The starting design is a 64-residue minibinder that lays one of its strands alongside a strand of its target, alkaline shock protein 23 from Peptostreptococcaceae.

Target sequence: MENLGQIKISNDVIQTIAGFAALEIDGIDKSTSFTDKLFRNHGIKVSVEDDKAIIDIDIAVKYGQVIPDVSVKVQESIVNAVETMAGLKVEKVNVHVGSLVIKKEKAEKKEND

Starting design: MLKVQYPDGLLFDLIPIRNRKTGRIRYLLIDDDGRNGITVSLMTFEALEEHLRVYRAVIVEVDN

In silico complex, binder last:
Amino acid sequence: MENLGQIKISNDVIQTIAGFAALEIDGIDKSTSFTDKLFRNHGIKVSVEDDKAIIDIDIAVKYGQVIPDVSVKVQESIVNAVETMAGLKVEKVNVHVGSLVIKKEKAEKKEND
Amino acid sequence: MLKVQYPDGLLFDLIPIRNRKTGRIRYLLIDDDGRNGITVSLMTFEALEEHLRVYRAVIVEVDN
Repeated sequence: MENLGQIKISNDVIQTIAGFAALEIDGIDKSTSFTDKLFRNHGIKVSVEDDKAIIDIDIAVKYGQVIPDVSVKVQESIVNAVETMAGLKVEKVNVHVGSLVIKKEKAEKKEND
Repeated sequence: MLKVQYPDGLLFDLIPIRNRKTGRIRYLLIDDDGRNGITVSLMTFEALEEHLRVYRAVIVEVDN
């Protein structure tokens, strides 16, 4: 079946849709440094083959949150937004949560070490 | 409970998730190897089949 009249949506647009969908979810870090990483420093990667989208997204989860629970919410938000707004089937959403410990202050890397 | 077992013996949870808007089933795979952070993958069945082929993994069922 041909998909007549459908306009192909660029990966950049899909990336933007996914990013805003993720930011709707409580429990992820939404600080300026994280948001900049997400939209400007390759925190979201999109691949589209045969009108199916694969989306990879890096998130940081706030302390006290259960990572798989927050991740599923992010994934469902992305699937719903991308399928609704871009008309693509989302085949896979990978949410990567790094092993970021709270920034370790080296107890004293003083200049006179 | 379903898990994905890899050739090296790792077992990761595999959880069917139904989308409340569409009724479609997707599969959640939680990849926590303790070393590289956590990757949570939400996949269609077709994507899951490809993942299993690529990594030579199998689905196992644990009796709960």

The structures and the effects on binding described here all come from computation, and none has been measured.

Along the binder's fourth strand and the loop after it, I38, V40, L42 and T44 make backbone hydrogen bonds to target V97, V95, V93 and E91, respectively. Binder L28, I30, I38, V40 and L42 rest against a neighbouring target helix, while N19, R26, T39 and S41 add polar contacts. Each round makes substitutions in the template, the best binder so far, which at first is the starting design.

Round 1. Is S41→N predicted to be enhancing, neutral or detrimental for affinity?

Result: Strongly detrimental. S41, on the pairing strand, hydrogen-bonds to target N94, and with asparagine there the binder has no reliable placement. Asparagine is also polar but bulkier, so the site may need serine's compact hydroxyl.

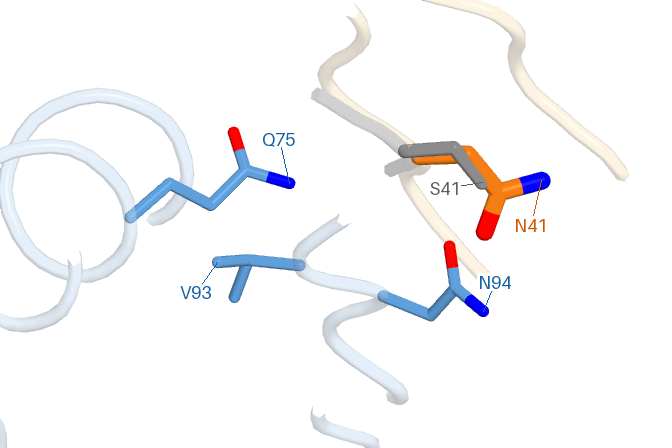
S41→N with target Q75, V93 and N94; close-ups show the old side chain in gray, the new one in orange and target residues in blue. Only one of the repeated predictions is pictured each time, with dashes for its possible hydrogen bonds; some don't hold up in repeat predictions, and the text doesn't count them.

Round 2. Is the F45→K version expected to be a better binder than the template?

Result: Yes, it is the better predicted binder and becomes the template. Position 45, in the binder's first helix, makes no lasting target contact as either residue, and neighbouring E46 loses its salt bridge to target K52. The contacts do not explain the gain.

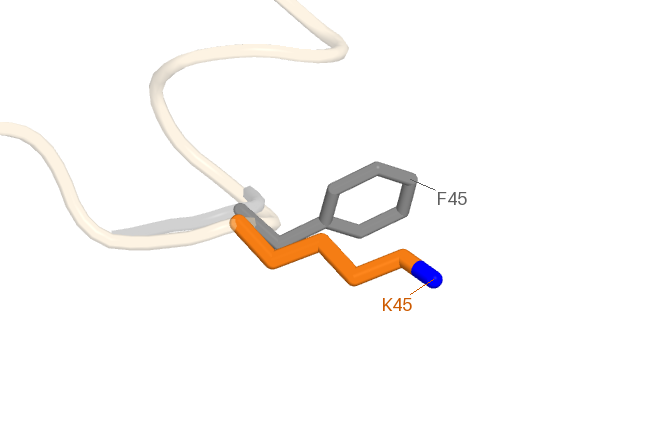
F45→K, with no target residue near enough to be drawn.

Round 3. In the model, does I38→V tighten or loosen the complex?

Result: Neither; the modelled complex is about as tight as before. Valine keeps both the contact with target I67 and the backbone bond to V97, so isoleucine's extra carbon seems dispensable. The template retains I38.

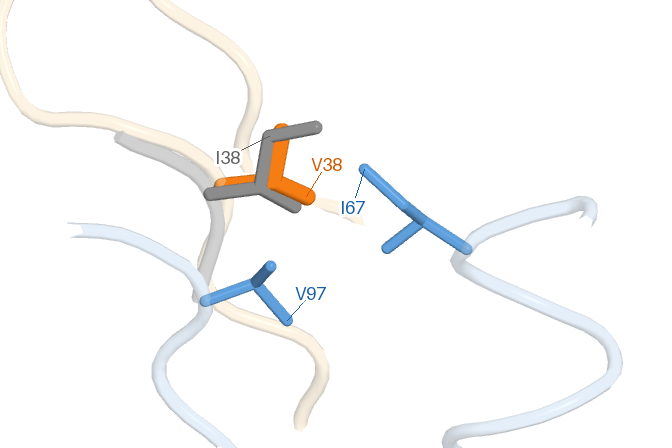
I38→V with target I67 and V97.

Round 4. How would you classify the predicted effect of I30→V on affinity?

Result: Neutral, and the template stands. Both residues reach from the binder's third strand to target P68. A smaller branched hydrophobic group apparently covers the proline ring well enough.

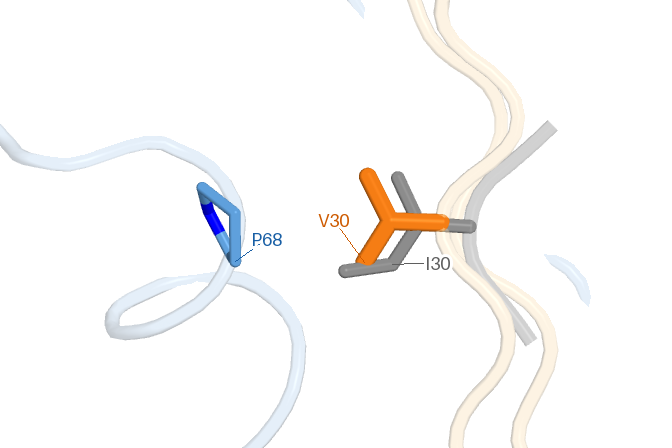
I30→V with target P68.

Round 5. Do K21→I, R26→M and L28→Y together make a better predicted binder?

Result: No, a far poorer one, with no dependable docking arrangement. In the template, loop residue K21 only grazes target N80. On the third strand, L28 lies against target V72, while R26 touches V79, forms a salt bridge with E83 and hydrogen-bonds to the V90 backbone. Methionine cannot replace those polar bonds and tyrosine may crowd the helix, but the effects cannot be separated.

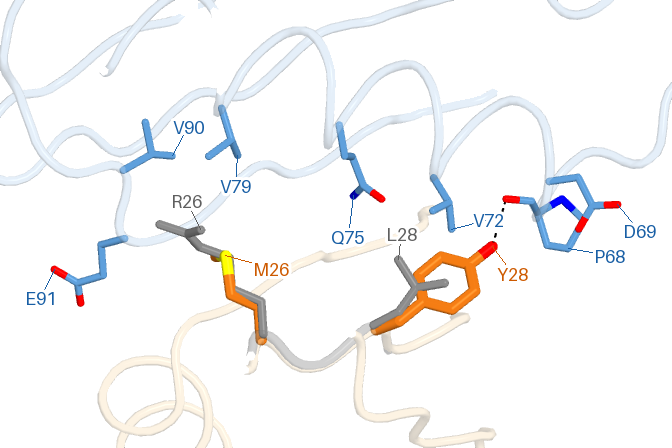
L28→Y and R26→M with target P68, D69, V72, Q75, V79, V90 and E91.

Round 6. Does combining L28→Q, T39→L and S41→N tighten or loosen the modelled complex?

Result: It loosens the modelled complex greatly, leaving the binder's position uncertain. Glutamine brings a polar group to the residue that covered target V72, and leucine removes the hydroxyl suited to T39's hydrogen bond with target H96. S41→N is very damaging alone, so this round says little about the other two.

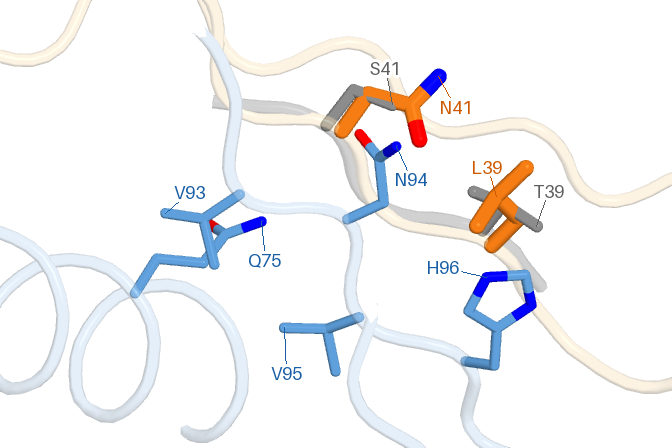
T39→L and S41→N with target Q75, V93, N94, V95 and H96.

Round 7. Is the computed effect of R26→K enhancing, neutral or detrimental?

Result: Strongly detrimental, and no convincing complex forms in the model. Lysine keeps the positive charge, but arginine's broad guanidinium group can engage target E83 and the V90 backbone together while its stem rests on V79. That reach and geometry probably matter beyond charge alone.

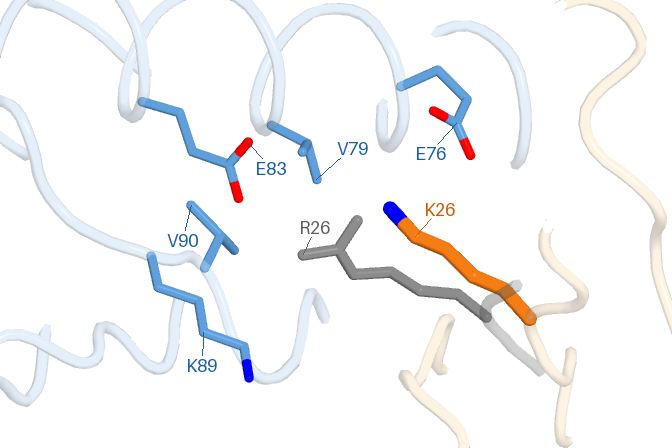
R26→K with target E76, V79, E83, K89 and V90.

Round 8. Would you expect the A47→V version to outdo the template?

Result: No, it is a poorer predicted binder. A47, in the first helix, sits against target E91, and valine touches K92 as well. The added contact brings no benefit, perhaps because space is tight or because valine is less suited to a helix.

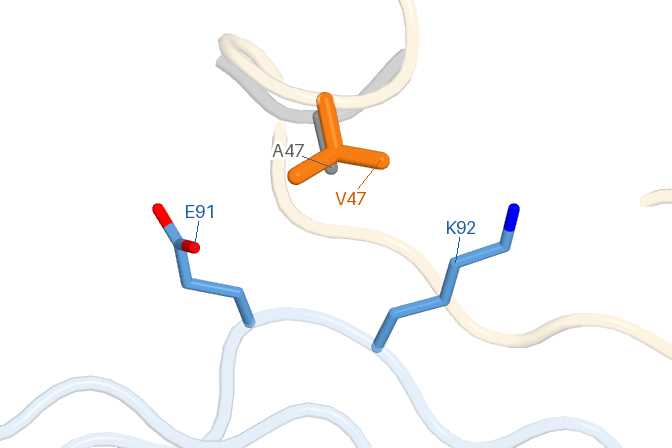
A47→V with target E91 and K92.

Round 9. In the model, do G34→I, V40→N and D63→P tighten or loosen the complex?

Result: They loosen the modelled complex. N40 preserves valine's packing against target S71 and its backbone bonds to Q75 and V95, and adds a hydrogen bond to S71. Loop positions 34 and 63 have no stable target contact before or after. Losing a strand-friendly branched residue or a flexible glycine could be costly, but no single cause is isolated.

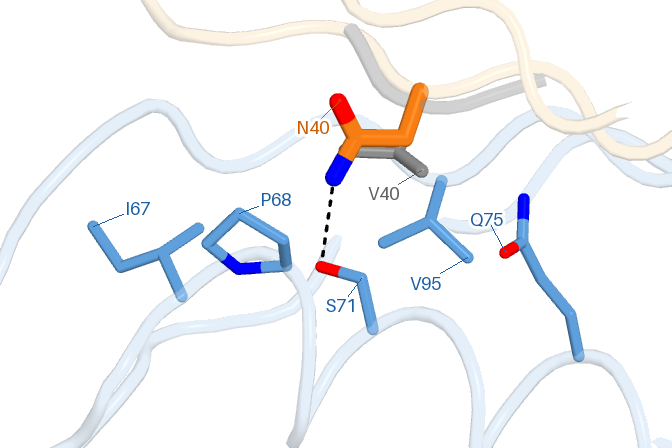
V40→N with target I67, P68, S71, Q75 and V95.

Round 10. Is A47→Y predicted to enhance affinity, leave it alone or reduce it?

Result: It reduces predicted affinity. Tyrosine keeps alanine's contact with target E91 and extends to K92 and I54. Since valine also touches more and fares worse, this position appears to prefer a small side chain.

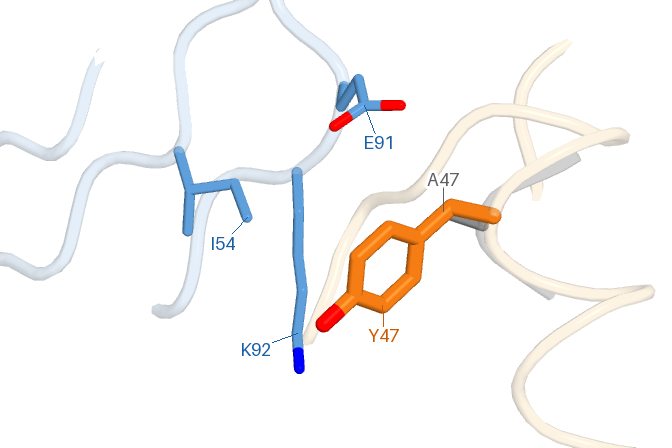
A47→Y with target I54, E91 and K92.

Round 11. Is the L28→V version a better binder in the prediction?

Result: No, the two are predicted to be on par, and L28 stays. Valine meets target V72 as leucine does, suggesting that this hydrophobic contact tolerates a shorter side chain.

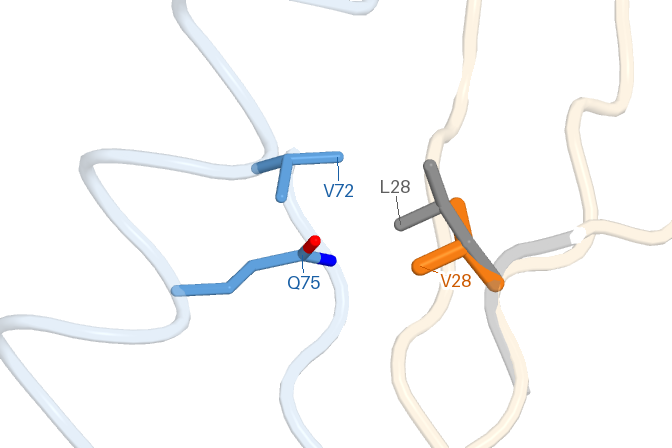
L28→V with target V72 and Q75.

Round 12. Is the modelled complex tighter or looser with I30→V, R35→K and L42→I?

Result: Much looser, and the model cannot place the binder with assurance. I30→V, over target P68, is neutral alone, and loop residue R35 has no persistent target contact. Suspicion therefore falls on L42, which leans on target Q75 and pairs with V93. Isoleucine branches closer to the backbone and may fit badly there, though it is not tested alone.

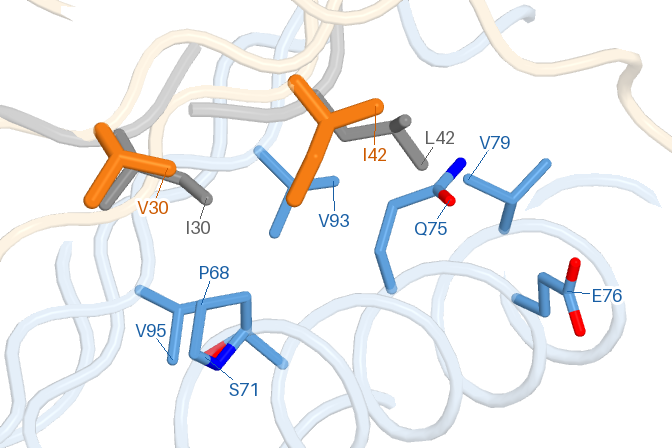
L42→I and I30→V with target P68, S71, Q75, E76, V79, V93 and V95.

Round 13. How would you classify the predicted effect of I38→L, T44→S and A47→D together?

Result: Strongly detrimental, with no trustworthy binding arrangement. Leucine reshapes the side chain that meets target I67, serine trims the threonine that rests on target E91, and aspartate puts a negative charge beside that same glutamate. Repulsion is plausible, but any of the three could contribute.

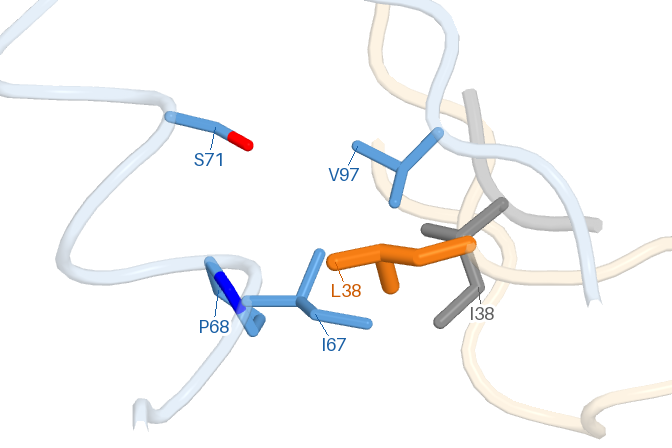
I38→L with target I67, P68, S71 and V97, the variant overlaid on the template's pose.

Round 14. Does V40→T give a better predicted binder than the template?

Result: Yes, it is the better predicted binder and is carried forward. Threonine keeps the contact with target S71 and the backbone bonds to Q75 and V95, and gains a side-chain hydrogen bond to Q75. Unlike the asparagine of round 9, it adds polarity while keeping valine's branched shape, which may explain the benefit.

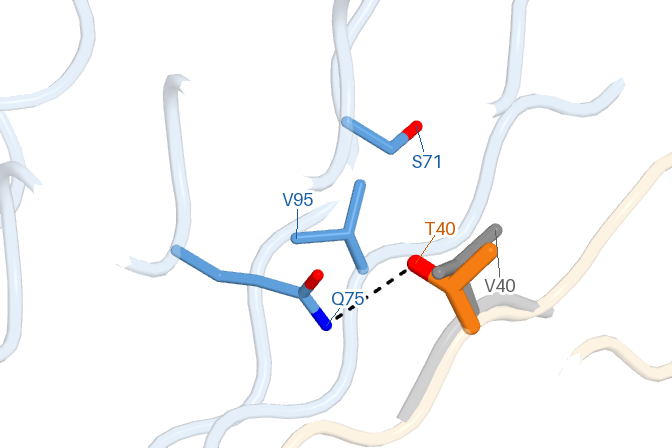
V40→T with target S71, Q75 and V95.

Round 15. With T40 in place, does I38→V tighten or loosen the modelled complex?

Result: Neither; the modelled complex is essentially unchanged, so I38 remains. Valine again preserves the contact with target I67 and the pairing with V97.

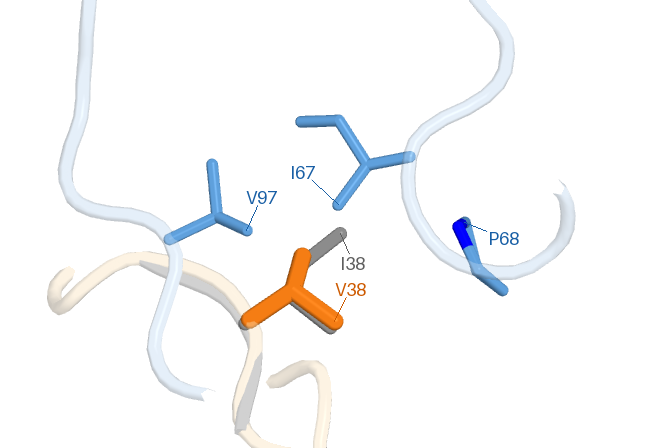
I38→V with target I67, P68 and V97.

Round 16. Are I15→R, R20→K and D63→P together predicted to be enhancing, neutral or detrimental?

Result: Enhancing, and all three enter the template. I15, on the binder's second strand, has no regular target contact, whereas arginine reaches target D69 and forms a salt bridge. Loop positions 20 and 63 make no lasting contact in either version. The new charge pair is the likeliest explanation, although the gain belongs to the set.

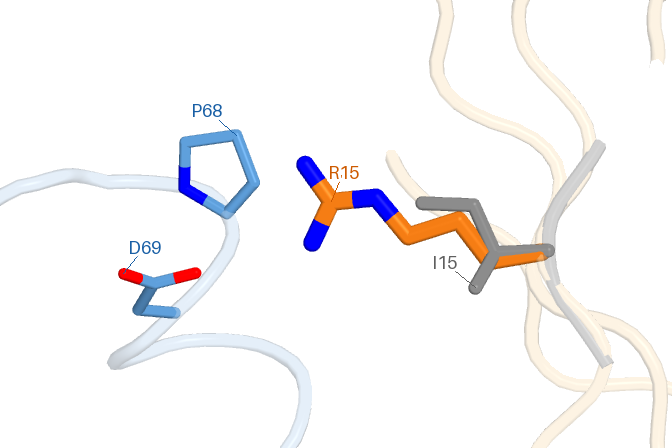
I15→R with target P68 and D69, the earlier binder overlaid on the new pose.

Round 17. On this template, is the I38→V version expected to bind better?

Result: No, they are on par in the prediction, and the template is kept. The contacts with target I67 and V97 persist, and binder K21 now rests against target N80 without evident benefit.

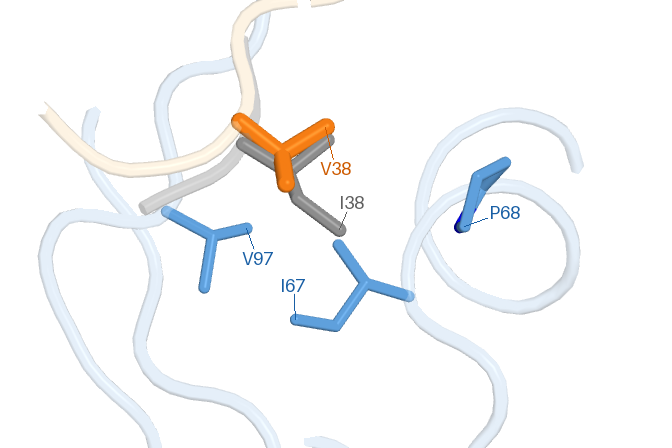
I38→V with target I67, P68 and V97.

The best design overall comes from round 16 and carries I15→R, R20→K, V40→T, F45→K and D63→P. It is predicted to bind far better than the starting design, and its interface is modelled with confidence.

Final design: MLKVQYPDGLLFDLRPIRNKKTGRIRYLLIDDDGRNGITTSLMTKEALEEHLRVYRAVIVEVPN

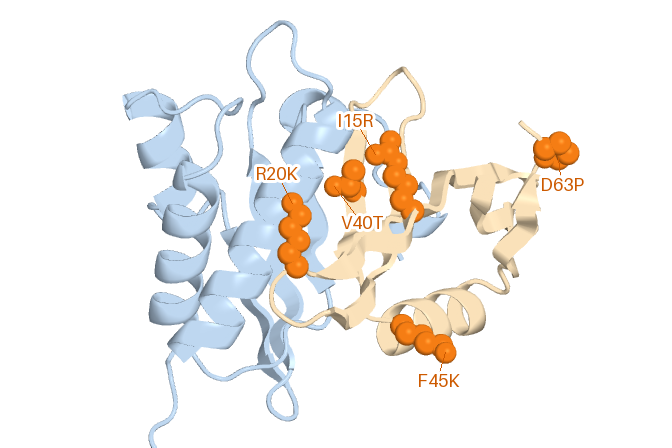
The final complex, with the target pale blue, the binder pale orange and side chains that differ from the start as orange spheres.

For this target, the predictions favor a binder whose positions 38 to 44 pair with the target backbone from V97 to E91. Along that stretch they favor serine at 41 facing target N94 and threonine at 40 bonding to target Q75. Binder T39, L42 and T44 are worth keeping, though they are only changed in combinations.

Against the target helix, the predictions favor aliphatic side chains at binder positions 28, 30 and 38, covering target V72, P68 and I67, and each individually tolerates valine. In the final model, binder I17 also rests on target V72 and E76, and N19 bonds to N80. Arginine is favored at 26, linking target E83 and V90, and probably at 15, opposite target D69. Lysine is preferred to phenylalanine at 45, for reasons the contacts leave open.

The predictions argue against asparagine at 41, lysine at 26 and side chains bulkier than alanine at 47. Even a conservative substitution can be costly here, and touching more of the target does not by itself improve predicted binding.